Reading a minibinder's interface with ApaG

The binder covers a stretch of beta strands and neighbouring loops on Protein ApaG from Pseudomonas paraeruginosa, a surface that mixes hydrophobic side chains with charged ones. All structures and binding outcomes here are computed, and none has been checked by experiment.

The target sequence is: MSDTQHQVNVRVDTRYLPEQSAPEQNRFAFAYTVTIENRGEVSAQLLSRHWIITDGDGRTQEVRGAGVVGEQPLIAPGAQHTYTSGTVLATRVGSMRGSYQMLGSDGVAFDAAIPVFRLAVPGALH

The 79-residue starting binder is: PEEREDEIFDRFLRAAQEVVRDYLRRNPDRRDAEVIWEIDPGKPRARLMIYDPSGDDRTAAELFRARMRIEDNRVVVYR

Predicted complex (target, then binder):
Amino acid sequence: MSDTQHQVNVRVDTRYLPEQSAPEQNRFAFAYTVTIENRGEVSAQLLSRHWIITDGDGRTQEVRGAGVVGEQPLIAPGAQHTYTSGTVLATRVGSMRGSYQMLGSDGVAFDAAIPVFRLAVPGALH
Amino acid sequence: PEEREDEIFDRFLRAAQEVVRDYLRRNPDRRDAEVIWEIDPGKPRARLMIYDPSGDDRTAAELFRARMRIEDNRVVVYR
């Protein structure tokens, strides 16, 4: 069930970056803009990120790191944090999912889920 | 007068891609490396990371890192 004190919603918008891609070398670049909204009752600090990246051939990579864009933002109840990141896939389509490791101002650690989203070169999905 | 954030984003992105191209030229056996960049044009600040792909539960090993800032109206890249 939900924990009303620790609710963080994650939204992701994606786009293909044709000028940063090299399709002849199987390199397809994508940007994803992440909006992290604290819907809970305590401030929540983003400590780290965990990404699970799956390409169109089913190959999966996991990436972990402290913070986002060199910071660990403290997100107050009702506030949000937005940043843009990106990656290069070896296939025209793929997906990403993951979580942020959060620490509430009440000392409670919890994960904020990043729901799965697609990365696709335009026209690659039906 | 301040540059628009979408223009700053594009400048960081182009710089990151140039760094990636240079890295792969010097490290041709790493064409399968995972490339992650992060850009906050409002700071402005950006980072580029390149990881060894692992394909399992373990965290991919970091092969390369660079940070980027705007200094004197230019993108400056730091290791």

Each variant is built on the incumbent, the best design so far, and compared with it. Substitutions always belong to the binder.

In the binder's first strand, E38 forms a salt bridge with target R49 and hydrogen-bonds to the backbone of target V69. In the second, R47 lies against target V69 and G70, near the like-charged R49, while loop residue G55 grazes target Q61. What do E38Y, R47W and G55N together do to predicted affinity? They reduce it. The variant cannot be placed reliably. Losing the glutamate's polar contacts may contribute, but the substitutions are not separated.

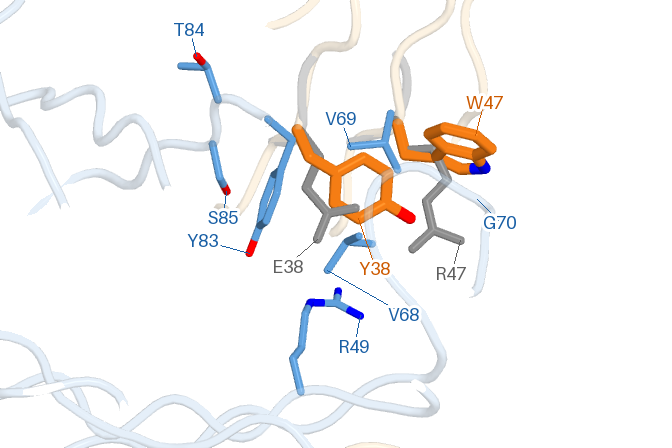
E38Y and R47W, laid onto the earlier pose near target R49, V69 and G70, with old side chains gray, new ones orange and target residues blue. Dashes in these pictures mark polar contacts in a single prediction; the description keeps to bonds found in a majority of the models.

Helix residue F9 rests on target R15 and T84. In the first strand, I36 only skims the target, and D40 touches target V69 near the like-charged E71. Will F9L, I36M and D40L let the binder engage more strongly? Yes, in the prediction, and this variant becomes the incumbent. L9 keeps T84, M36 reaches target W51 and V63, and L40 meets target V69 and Y83. Added hydrophobic contact and relief of repulsion are plausible reasons, though the credit is shared.

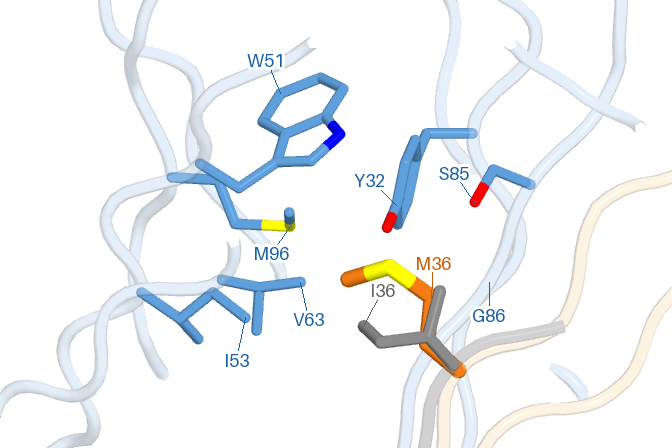
I36M beside target W51, I53 and V63.

Loop residue A60 makes a backbone hydrogen bond with the backbone of target E62. What happens to predicted affinity with A60G? It falls sharply, and no dependable binding arrangement emerges. Glycine can make the same bond, so its extra flexibility may be what unsettles the loop.

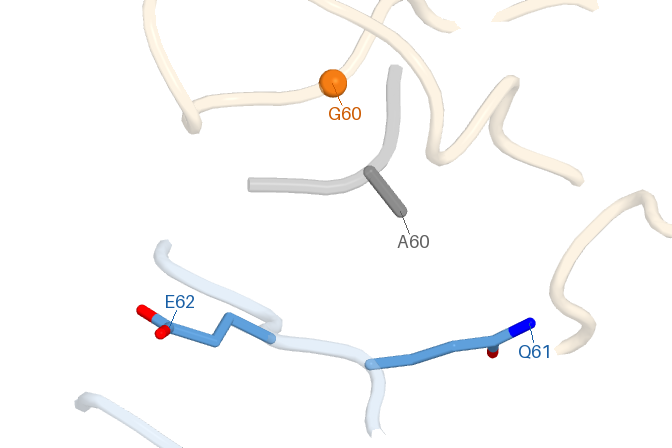
A60G beside target Q61 and E62.

Helix residue R14 brushes target Q20, M36 sits against target W51 and V63, and loop residue R58 brushes target E62. Is the R14N, M36W, R58Y variant predicted to bind worse than the incumbent? Yes, far worse, and its position is uncertain. Tryptophan may be too bulky where flexible methionine fits, although two arginines also disappear.

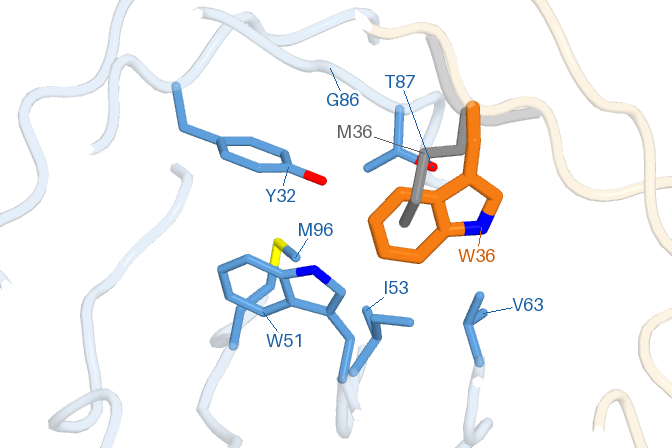
M36W near target Y32, W51, I53 and V63.

Helix residue L13 contacts target L17. In the second strand, A46 grazes target V69, and R47 lies on target V69 and G70. Are L13A, A46L and R47Q a predicted gain, loss or wash? A large loss, with no trustworthy model of the complex. Alanine may give up the leucine-to-leucine contact, but any of the three could be responsible.

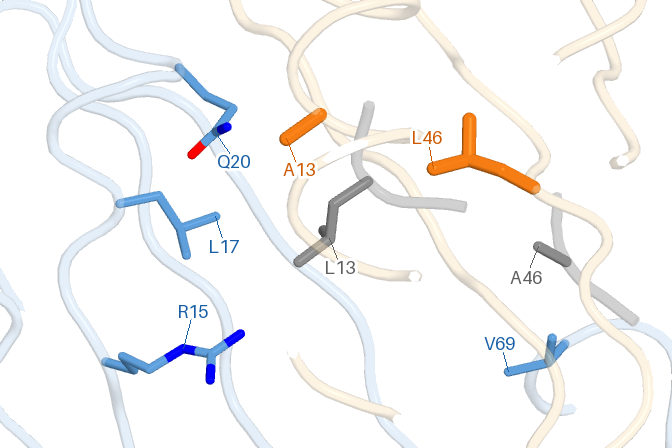
L13A and A46L near target L17, Q20 and V69.

Helix residue L24 just reaches target R27, while the backbones of loop residues P53 and A60 hydrogen-bond to target Q61 and E62, respectively. Do L24R, P53R and A60L tend to improve or spoil predicted binding? They tend to spoil it. R24 sits near the like-charged R27, and R53 and L60 lean on target V63 in place of those bonds. Binder V35 also loses target T87 and V88, so weaker backbone pairing is a possible cause.

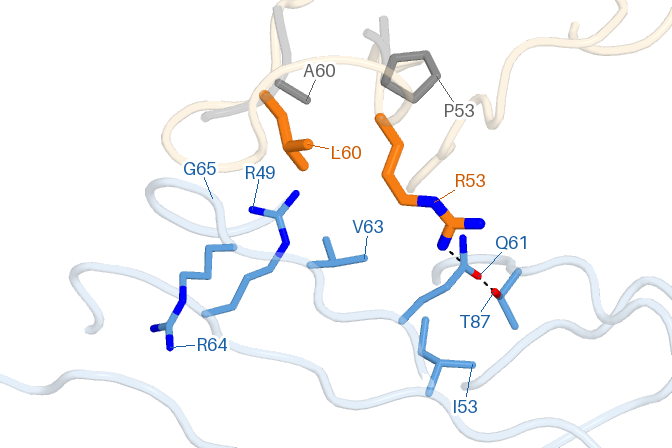
A60L and P53R near target Q61, V63 and R64, with the old binder laid onto the new pose.

Helix residue D6 has no steady partner on the target. What does D6E do to predicted affinity? It leaves it about the same, and the incumbent stays. The longer acid only brushes target R15, apparently too lightly to matter, and binder V35 loses target V88 without evident cost.

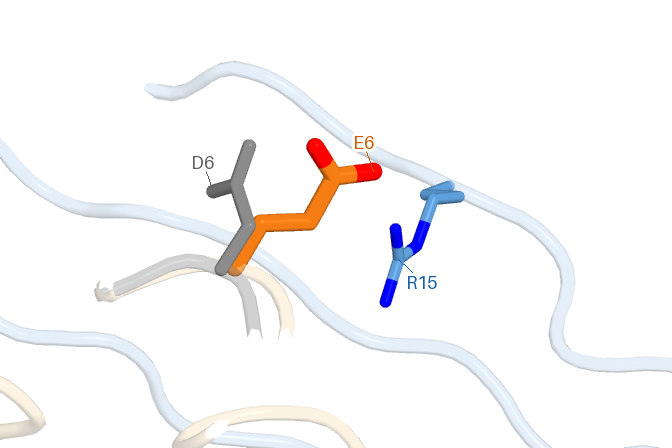
D6E near target R15.

R47 still lies across target V69 and G70. Will R47V alone let the binder engage more strongly? Yes, far more strongly in the prediction, making this the incumbent. Valine keeps the V69 contact. Binder E38 gains target Y83, L40 gains target H81, and Y51 hydrogen-bonds to target R49, though binder V35 loses target V88. A compact, strand-favoring hydrophobic residue probably suits V69 and lets its neighbours settle closer, while removing a positive charge from the vicinity of R49.

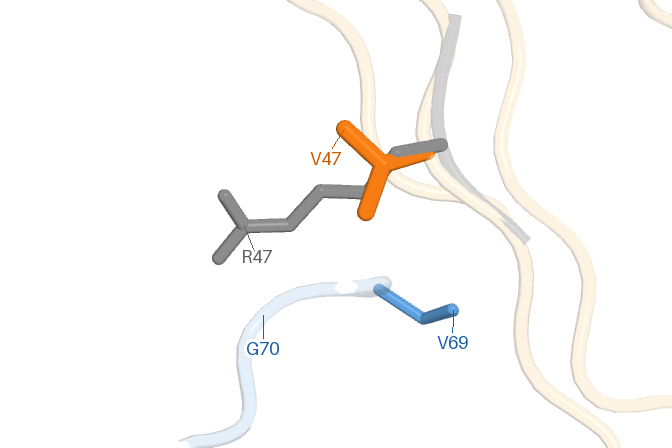
R47V beside target V69 and G70.

L24 makes only glancing contact with target R27. What happens to predicted affinity when L24R is introduced alone? It falls steeply. The new arginine lies close to R27, binder W37 shifts away from target T87 and V88, and binder R45 leaves target V69. Repulsion may play a part, but the contacts do not clearly explain so large a drop.

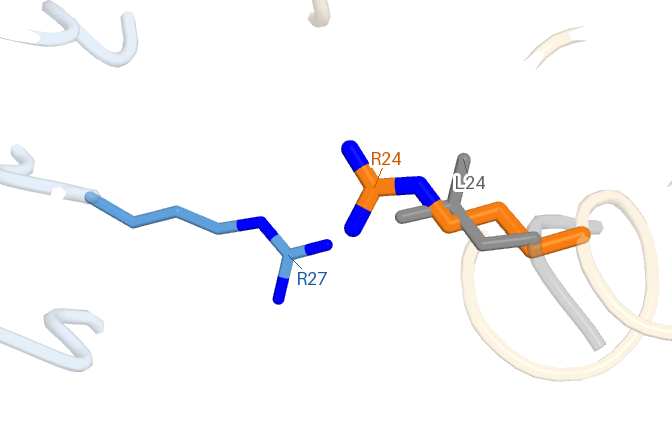
L24R beside target R27.

L40 nestles against target V69, H81 and Y83, A46 skims target V69, and loop residue D57 is near the like-charged target E62. Is the L40F, A46G, D57S variant predicted to bind worse than the incumbent? Yes, far worse. Yet F40 keeps the same partners, S57 has no steady contact, and binder R58 gains a salt bridge with E62. The contacts leave this unexplained; glycine may destabilize the second strand, or phenylalanine may fit less well.

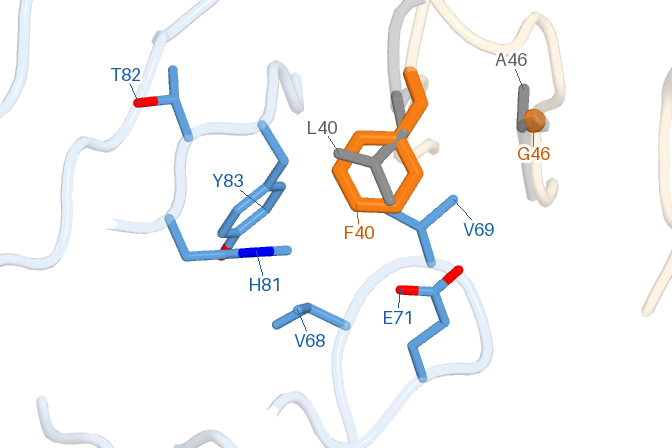
L40F and A46G near target V69, H81 and Y83.

Helix residue D10 forms a salt bridge with target R15, E38 holds target R49, V69 and Y83, and strand residue I39 pairs its backbone with target T84. Are D10E, E38F and I39Q a predicted gain, loss or wash? A heavy loss, leaving the binder without a credible placement. D10E preserves charge, which makes the strand substitutions the likelier suspects.

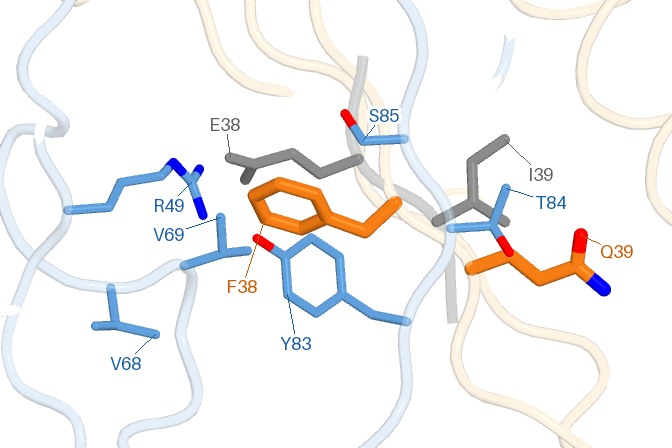
E38F and I39Q near target R49, V69, Y83 and T84.

Helix residue Q17 hydrogen-bonds to the backbone of target E19 and rests against target Q20. Does Q17M tend to improve or spoil predicted binding? It spoils it badly, and the complex is no longer modelled with confidence. Methionine is similar in size but lacks the amide, suggesting that hydrogen bonding matters here.

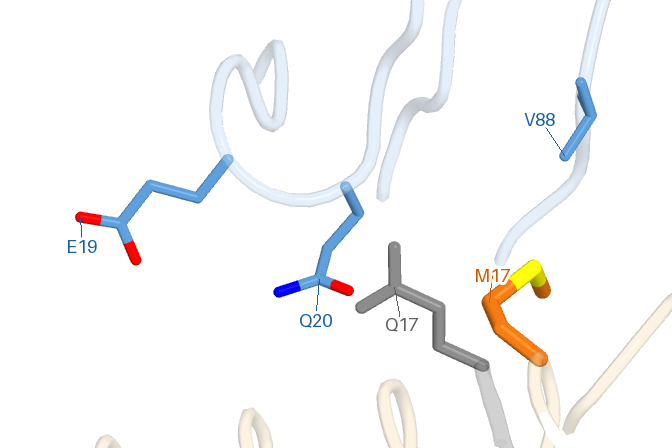
Q17M beside target E19 and Q20.

L13 touches target L17 and Q20, E38 pairs with target R49, and loop residue T59 lies against target R64. What do L13T, E38S and T59N do to predicted affinity? They reduce it greatly, and no convincing arrangement results. Threonine offers less hydrophobic surface and serine cannot form a salt bridge, but their effects cannot be told apart.

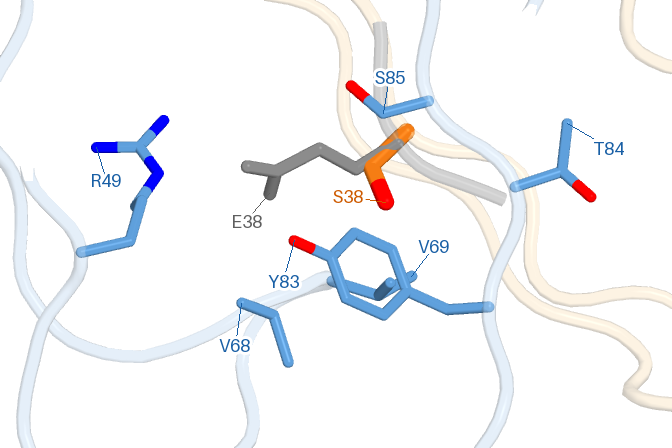
E38S, laid onto the earlier pose near target R49, V69 and Y83.

In the second strand, R45 touches target V69 and forms a salt bridge with target E71. R58 grazes target E62, and T59 meets target R64. Will R45E, R58H and T59E let the binder engage more strongly? No, much less strongly in the prediction, with its placement unresolved. Putting an acid opposite E71 is a plausible cause, though it is not isolated.

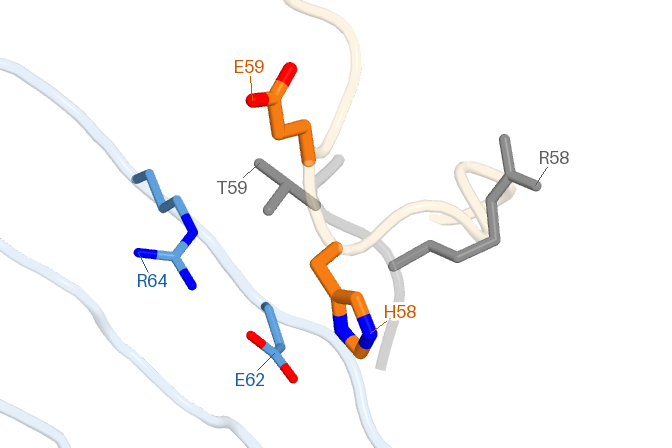
T59E and R58H near target E62 and R64.

E38 bridges to target R49, bonds to the backbone of target V69 and contacts target Y83. What happens to predicted affinity with E38F alone? It falls sharply, and the binder finds no reliable position. A ring can replace neither polar interaction, so the carboxylate appears important, consistent with the earlier tyrosine and serine variants.

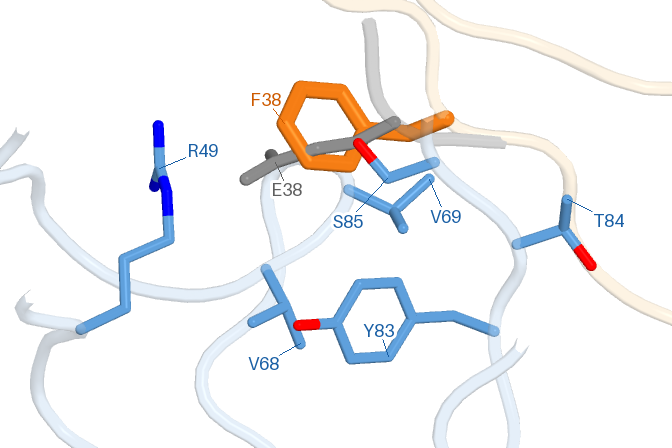
E38F beside target R49, V69 and Y83.

D10 pairs with target R15. In the loop, the backbone of S54 bonds to target Q61, and D57 sits near the like-charged target E62. Is the D10Q, S54A, D57G variant predicted to bind worse than the incumbent? No, it is better and takes over. Q10 only brushes the target, but binder D6 picks up the R15 salt bridge. A54 keeps the backbone bond, and G57 removes an acid beside E62. Less repulsion may help, although the losing variant with D57S also removed that acid, and no substitution earns sole credit.

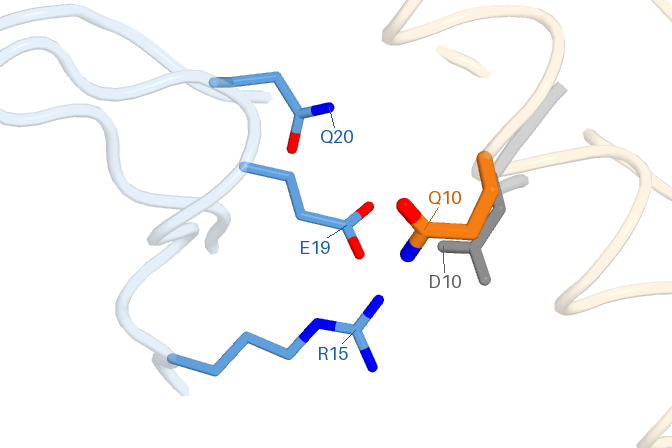
D10Q near target R15, E19 and Q20.

In this incumbent, L24 has no steady target contact. Is L24R a predicted gain, loss or wash here? A wash, so L24 stays. The arginine rests against target R27 despite their like charges. Its earlier penalty therefore seems to depend on the surrounding design and cannot be put down to repulsion alone.

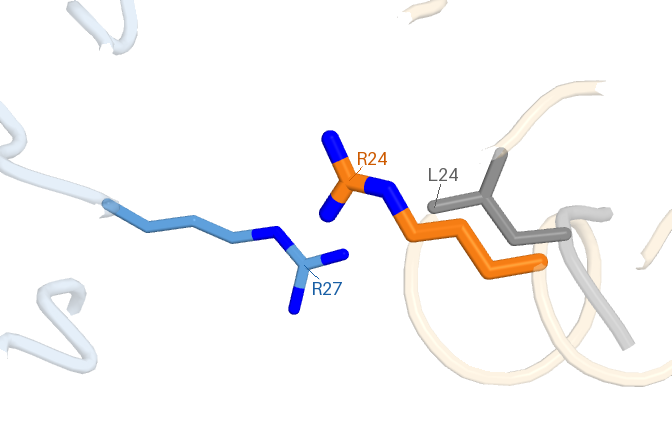
L24R next to target R27.

The best design carries F9L, D10Q, I36M, D40L, R47V, S54A and D57G, and is predicted to bind far better than the start, with a confidently modelled interface.

Its sequence is: PEEREDEILQRFLRAAQEVVRDYLRRNPDRRDAEVMWEILPGKPRAVLMIYDPAGDGRTAAELFRARMRIEDNRVVVYR

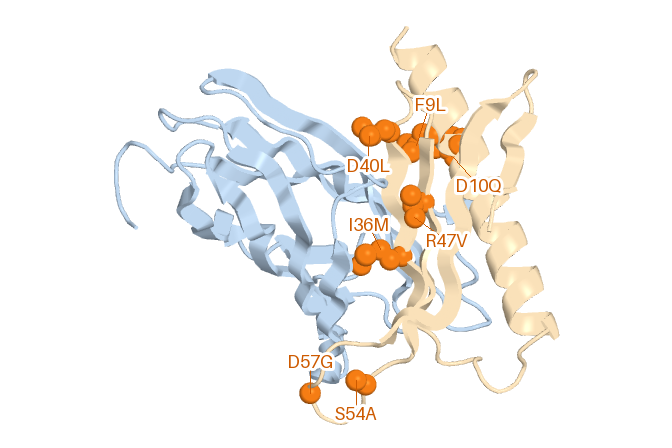
The whole final complex, with the target pale blue, the binder pale orange and side chains that differ from the start as orange spheres.

The predictions favor a binder strand whose V35, W37 and I39 make backbone hydrogen bonds along target T84 to T87, with glutamate at 38 facing target R49. Around it they favor moderately sized hydrophobic residues: valine at 47 against target V69, the clearest single gain, and, on shared evidence, methionine at 36 against target W51 and V63 and leucine at 40 against target H81 and Y83.

Toward the edges, they favor leucine at 13 against target L17, glutamine at 17 beside target Q20, an acid within reach of target R15, positive residues at 43 and 45 facing target E71, and alanine at 60 pairing with the backbone of target E62. The clearest things to avoid are phenylalanine at 38, methionine at 17 and glycine at 60. Larger aromatics at 36 and 40 and an acid at 45 are suspect only from combined substitutions, while arginine at 24 is neutral at best.